A site built largely from loops and short helical stretches poses a mixed chemical problem: its leucines and aromatic rings need shelter from water, while its acidic side chains and exposed backbone need polar partners if they are buried. The site considered here belongs to a pyridoxamine 5'-phosphate oxidase N-terminal domain-containing protein from the Terrabacteria group, and the binder is a 116-residue nanobody. All structures and binding outcomes below are computed, and none has been measured.

Target sequence: MSDCDPVAEIGPFSDSGADVIPWPIALRELEQARLFWLSTVRPDGRPHVTPLLAVWTGGALYFATGDQERKARNLRTNDHCVMTTGTNVLDGIDITIEGRAELVCDPAERSTTADAYESKYGDLLTSSDGTWYGLGDAIRSGKVLLYRIDPEVGFAFGKGETYSQIRYRFQR

Starting nanobody: QLQLVESGGGLVQAGGSLRLSCTASGSVLIVGWFRQGPGKEREFVAYILRLMGFSYYADSVKGRFTISRDNAKNTLYLQMNSLKSEDTAVYYCAAKAFSDVRKTVWGKGTRVTVSS

The predicted pose of the binder on its target:
């Protein structure tokens, strides 16, 4: 997705005269959001939702998890998922990204993603005296699972003076 | 202010087990254990990052130690199995609160001595 923005379409539930939220604006929200919610599906079809930390890099969303967590177990049998972030107030932009989660095994991709996590969340994971081992090291070493969500469809919900719903269709 | 109180230290024979507890007075984002052996620098043992739902362990304790949390009691546990003499140390609970993730709060420590 690095060179090809998705096709953005304003949805029918938007206010009359509402403008499309351009993908670069929605992307900035994804890059800056510190907390996300991941939705996965249990083998029996019941949904599961959990908050987590995530990064956008290389045209995709990434998250890490322990291999015994419900989200990891769910993804082994159904790789469809939704990643959501938003403002939790009646202002700003809420975003959903629908796609398939794929396990990242390539060491170079794990290292790039670990760097993105450290850049975004460094204030959580390290201190000036070096007392914490960061999530980045766990990702690089393979001690945790790393998933990539290749986006298929996204939505942005603009809230405030004007309400808008935007659908982003990602190629492939 | 966030405060951390450790307990459960003591004398134990090599190969034995011990469980440390750490009770927090407030909500924590990251909470874990560090230790300082005689004449050594303080070193990382294990932590839980709550929003990511996973635990991370130092290589020297992986497979022998298990970190866990009781949310109802706001208490962190360190189950230490197959103890070795090199595990002898003062064990410190440490945390970063949601309110100020730049600051690490430390407990006073609890001593563990592993005899051969």

Numbering runs sequentially along each chain and follows no antibody convention.

Trial 1 makes the replacement L29I in the starting nanobody, and predicted affinity stays about level. The start has no reliable placement on the target, so its L29 has no contacts to compare. The new isoleucine rests against target L124, but this brings no clear advantage, and the start remains the running best.

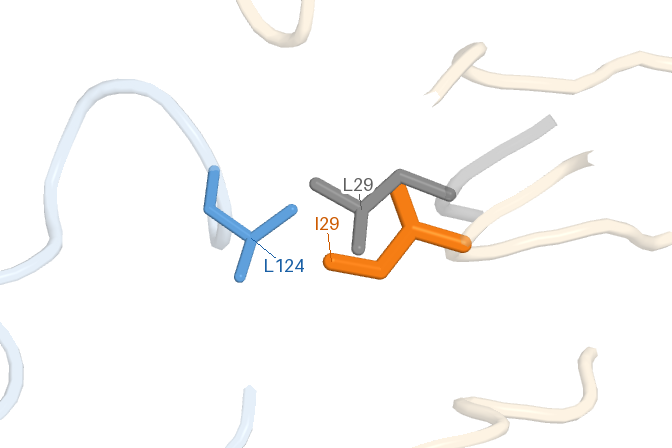
Binder replacement L29I beside target L124, with the old side chain gray, the new one orange and the target residue blue. Dashes in these pictures mark polar contacts in a single prediction; the discussion ignores those that don't recur across predictions.

Trial 2 introduces Y56P, and the variant is predicted to associate more readily than the running best. A defined pose appears, with the proline against target G134 and L135. Glycine has no side chain, so a compact ring can approach its backbone closely, perhaps where tyrosine is too bulky. Y56P is carried forward.

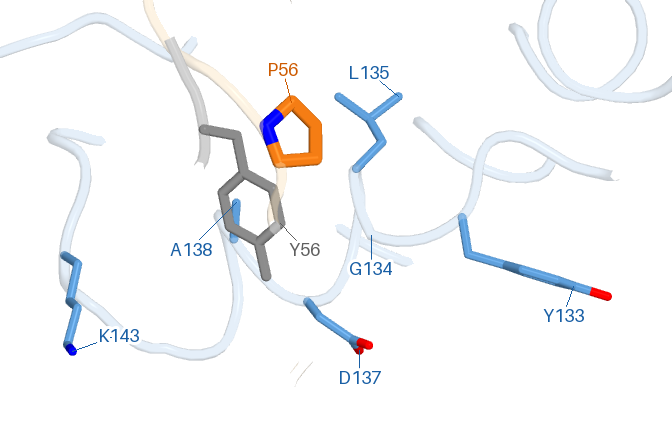
Binder replacement Y56P with target Y133, G134, L135, D137, A138 and K143.

Trial 3 tests I30L, and the modelled interaction is essentially unaffected. Either isomer lies against target W132, and binder M52 picks up a contact with target L135. The indole appears to accept both branching patterns here. The running best keeps I30.

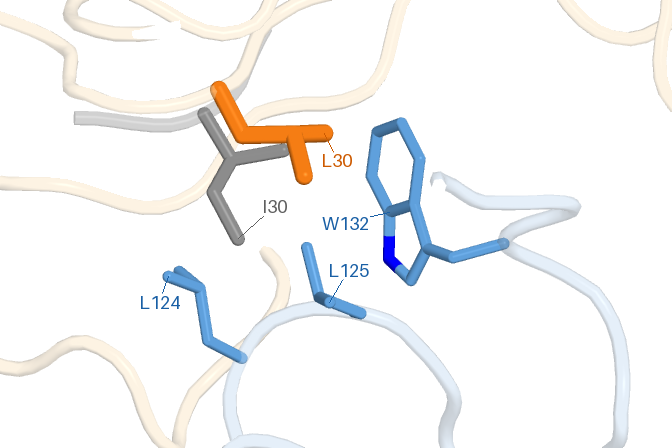
Binder replacement I30L with target L124, L125 and W132.

Trial 4 makes G32F, and the predicted grip on the target is looser than before. Binder G32 only grazes target W132, and with phenylalanine the nanobody cannot be placed reliably. The glycine may leave room that the indole or neighbouring binder side chains need. G32 stays.

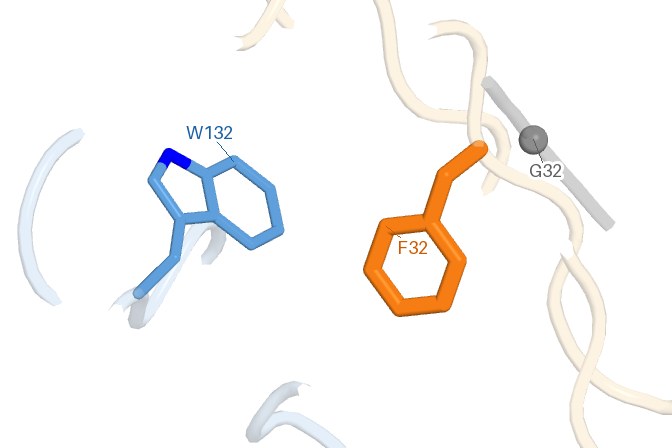
Binder replacement G32F with target W132.

Trial 5 tests F54D, and the result is much poorer predicted binding. Binder F54 sits among target A64, L135, A138, I139 and V144, whereas the aspartate variant has no dependable pose. These nonpolar side chains cannot replace the water around a carboxylate, so the replacement probably adds a burial penalty while removing hydrophobic contact. It is discarded.

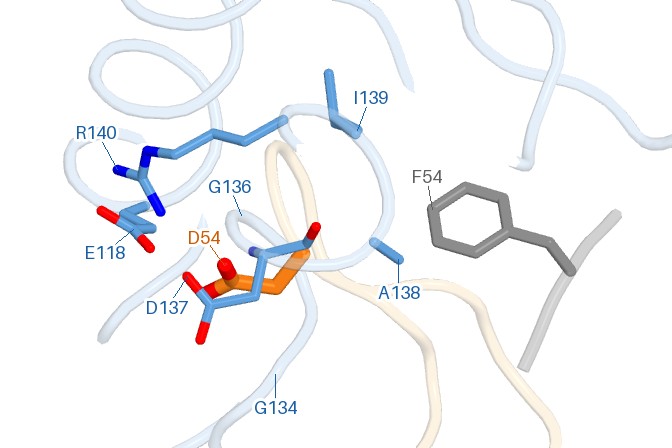
The F54D variant laid onto the earlier design's pose, with target E118, G134, G136, D137, A138, I139 and R140.

Trial 6 combines G32L/F54I, a probable impairment of computed binding. The light touch of binder G32 on target W132 and the hydrophobic contacts of binder F54 give way to an uncertain pose. Crowding at position 32 would agree with trial 4, but the effects of the two replacements cannot be separated here. Neither is kept.

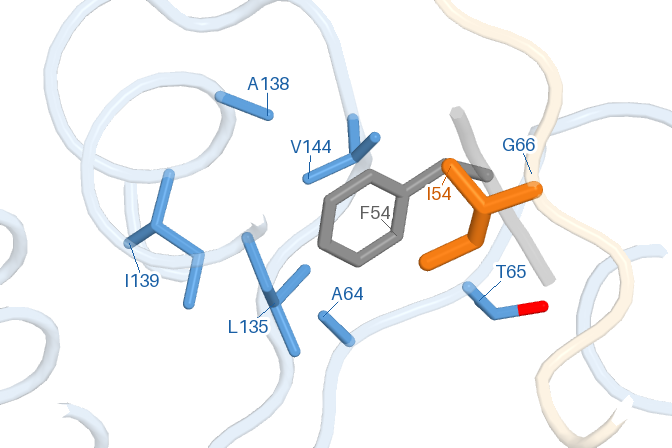
Binder replacement F54I with target A64, T65, G66, L135, A138, I139 and V144.

Trial 7 introduces L51M, with a loss of predicted affinity. Binder L51 lies against target P51 and L52, and the methionine variant has no settled placement. Both side chains are nonpolar, which suggests that the branched shape of leucine suits this surface better than a longer, more flexible chain. L51 stays.

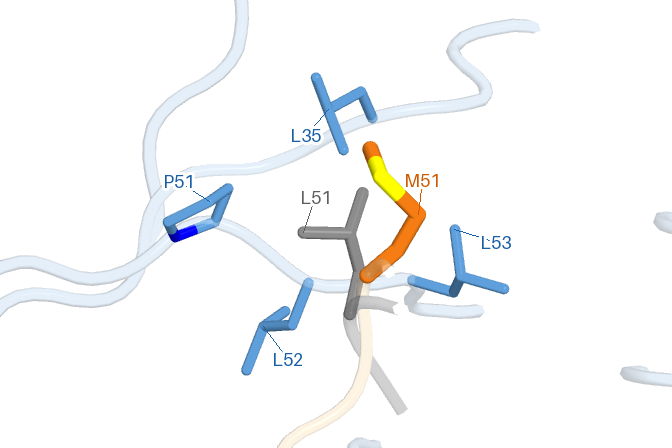
Binder replacement L51M with target L35, P51, L52 and L53.

Trial 8 makes Y47F, and the variant is expected to associate less readily than the running best. Binder Y47 contacts target L125, W132 and Y133 and hydrogen-bonds to the backbone of W132 and Y133. Phenylalanine lacks only the hydroxyl, yet the pose becomes uncertain, so these bonds probably help to anchor the target loop. Y47 is retained.

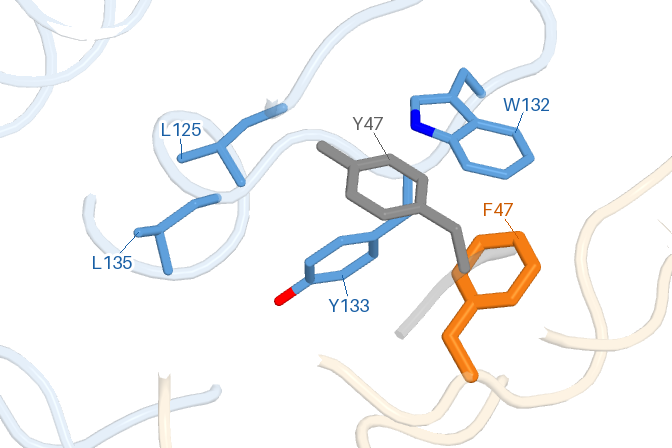
Binder replacement Y47F with target L125, W132, Y133 and L135.

Trial 9 pairs V28N/P56Y, and the modelled interaction suffers greatly. Binder V28 has no persistent target contact, while binder P56 rests on target G134 and L135. The variant, like the start, cannot be placed reliably. The return of tyrosine is the likelier cause given trial 2, although V28N is not tested alone. Both replacements are dropped.

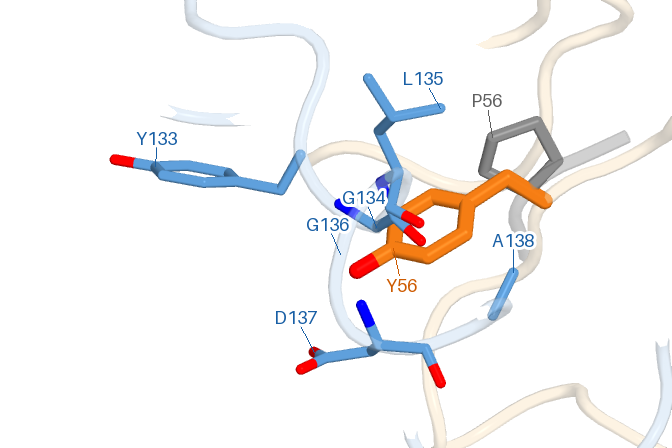
Binder replacement P56Y, with the variant laid onto the earlier design's pose, beside target Y133 through A138.

Trial 10 makes I30M/M52D/A94L, and the predicted grip is far looser than before. In the running best, binder I30 and A94 both contact target W132, and binder M52 lies against target L53 and Y117. The variant has no dependable pose. A charge in nonpolar surroundings and crowding around the indole are both plausible causes, but no single replacement can be blamed. None is kept.

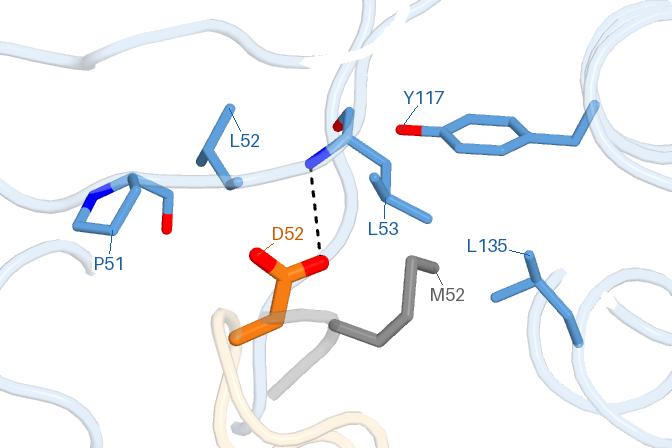
Binder replacement M52D with target P51, L52, L53, Y117 and L135.

Trial 11 tests R102K/T104N, and the result is greatly improved predicted binding. Binder R102 has no lasting contact, and the lysine only brushes target S127. Binder T104 skims target S127 and W132, whereas the asparagine lies against target D129 and W132 and hydrogen-bonds to both, as well as to the backbone of target G130. An amide can both donate and accept hydrogen bonds, which appears to suit this polar loop. The contacts point to T104N without isolating it, and both replacements are carried forward.

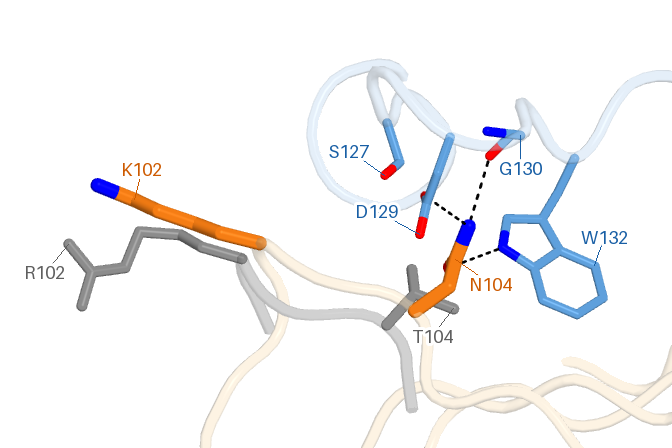
Binder replacements R102K/T104N with target S127, D129, G130 and W132.

Trial 12 combines V31I/F54I/V101T, a probable improvement in computed binding. Binder position 31 still just reaches target W132, and position 101 still rests on target L124. Binder I54 keeps target L135, A138 and V144 but gives up A64 and I139. Elsewhere, binder L51 gains a backbone-to-backbone hydrogen bond with target L53, binder P56 reaches target A138, and binder K96 meets target L124. In exchange, binder L49 leaves target L53, and binder G53 loses its backbone bond to target G66.

The smaller side chain at position 54 may let its loop settle differently, though the credit belongs to the set. F54I is evidently acceptable in this background, which casts more suspicion on G32L in trial 6. All three replacements join the running best.

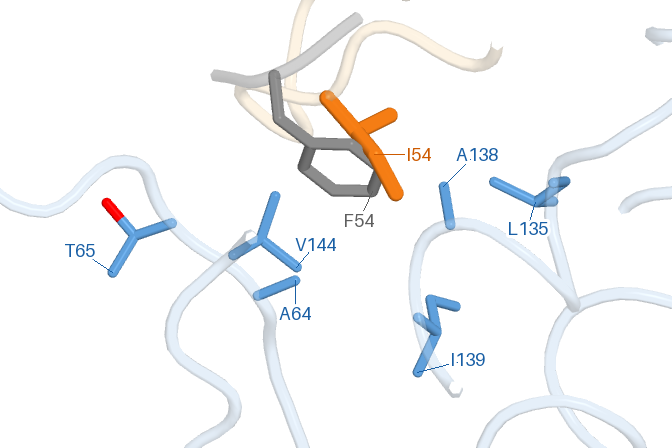
Binder replacement F54I with target A64, T65, L135, A138, I139 and V144.

Trial 13 introduces A97S/S99A, and predicted affinity is about the same. Neither binder position engages the target consistently, before or after. Binder K96 loses its packing against target L124 at no apparent cost, suggesting that this contact is minor. The running best is unchanged.

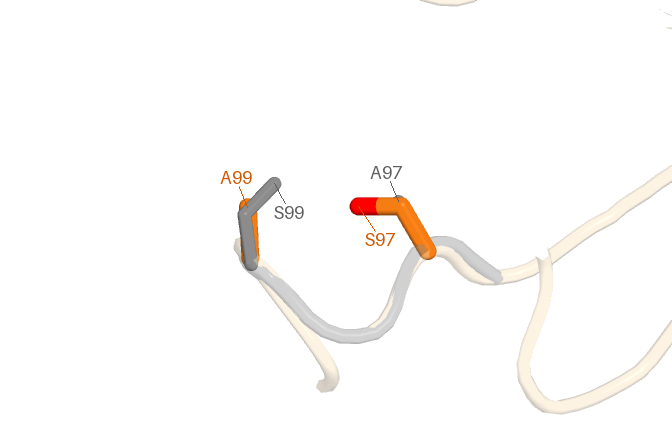
Binder replacements A97S/S99A, with no target residue near enough to be drawn.

Trial 14 makes N104Q, and the variant is predicted to associate about as readily as the running best. Glutamine preserves the hydrogen bonds to target W132 and the G130 backbone, loses target D129 and leans on target S127. Binder L49 and W106 gain contacts with target L53 and G130, respectively, while binder K96 no longer packs against target L124. The gains and losses seem to offset one another, and N104 stays.

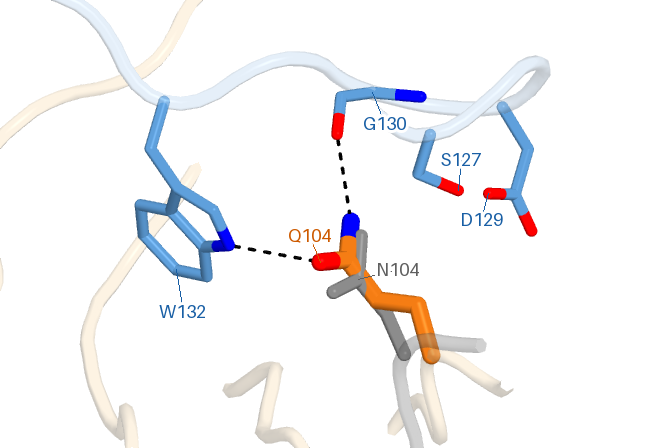
Binder replacement N104Q with target S127, D129, G130 and W132.

Trial 15 tests I31V/I54F, and the modelled interaction suffers severely. Binder position 31 remains at the fringe of target W132, and phenylalanine trades target A138 for A64 while keeping L135 and V144. These small shifts do not explain so large a loss. Because binder T101 remains, the result suggests that the gain in trial 12 depends on I31, I54 or both. Both isoleucines are retained.

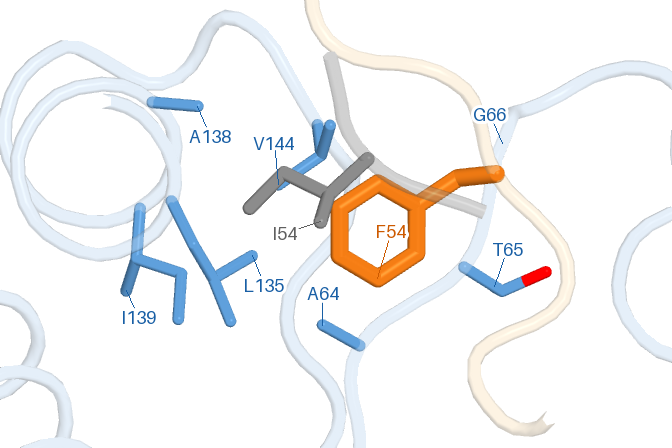
Binder replacement I54F with target A64, T65, G66, L135, A138, I139 and V144.

Trial 16 makes I31T, and the predicted grip is much looser than before. Either residue only grazes target W132, but contacts shift elsewhere. Binder L51 loses its backbone bond to target L53, binder I54 leaves target A138, and binder N104 loses its bond to the target G130 backbone. New contacts of binder M52 with target A64 and binder K62 with target K143 do not compensate. I31 may support the binding loops from within the nanobody, a role that a smaller, more polar residue would fill poorly. I31 stays.

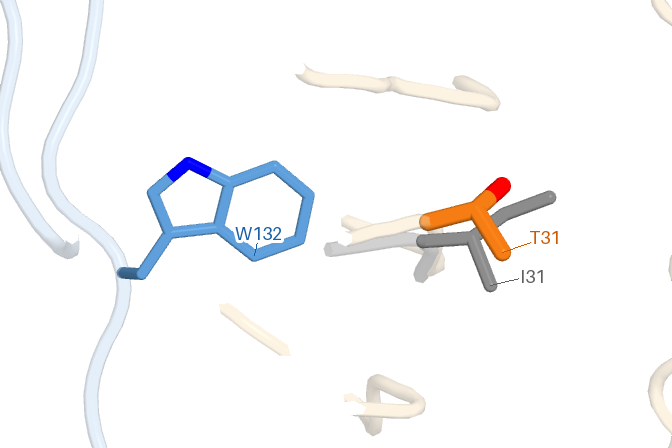
Binder replacement I31T with target W132.

Trial 17 pairs K96F/N104K, a probable impairment of computed binding, and a large one. Binder K96 hydrogen-bonds to the backbone of target L124 and T126, and binder N104 to target D129, G130 and W132. The variant has no reliable placement. A phenyl ring cannot supply the bonds that lysine makes, and lysine cannot reproduce the geometry of an amide, even near an aspartate. Either change could be responsible, and neither is kept.

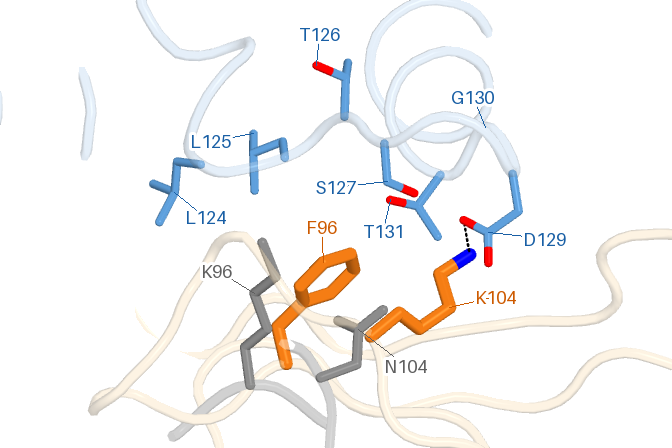
Binder replacements K96F/N104K with target L124, L125, T126, S127, D129, G130 and T131.

The overall best is the design from trial 12, which carries V31I/F54I/Y56P/V101T/R102K/T104N. It is predicted to bind far better than the start, and its interface is modelled with confidence.

Final nanobody: QLQLVESGGGLVQAGGSLRLSCTASGSVLIIGWFRQGPGKEREFVAYILRLMGISPYADSVKGRFTISRDNAKNTLYLQMNSLKSEDTAVYYCAAKAFSDTKKNVWGKGTRVTVSS

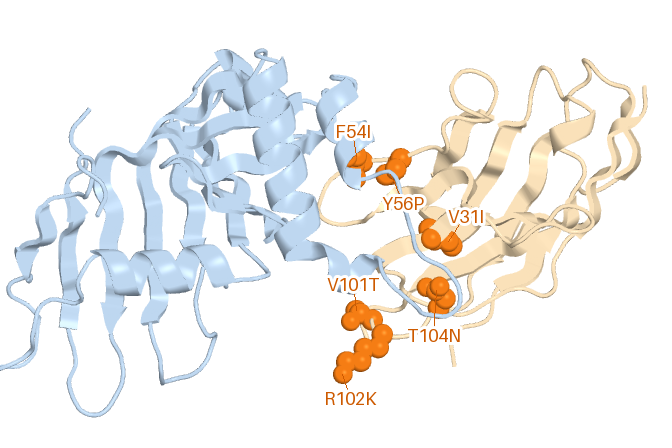
The whole final complex, with the target pale blue, the binder pale orange and the side chains that differ from the start as orange spheres.

Against this target, the predictions favor a binder that surrounds target W132 with nonpolar surface and hydrogen-bonds to the loop around it. Binder I30, F34, Y47 and A94 provide that surface, with leucine about equally suitable at position 30. The favored polar partners are the tyrosine hydroxyl at binder position 47 and an amide, asparagine or glutamine, at 104. They are accompanied by binder K96 on the target backbone and binder W106 on target D129. Along the hydrophobic surface formed by target L53, L135, A138 and V144, the favored design has leucine at 51, methionine at 52, isoleucine at 54 and proline at 56, with isoleucine at 31 as likely indirect support.

The predictions disfavor bulk at binder position 32, aspartate at 54, threonine at 31, methionine at 51, tyrosine at 56 and removal of the hydroxyl at 47. M52D, A94L, K96F and N104K also warrant caution, although they are tested only in combinations.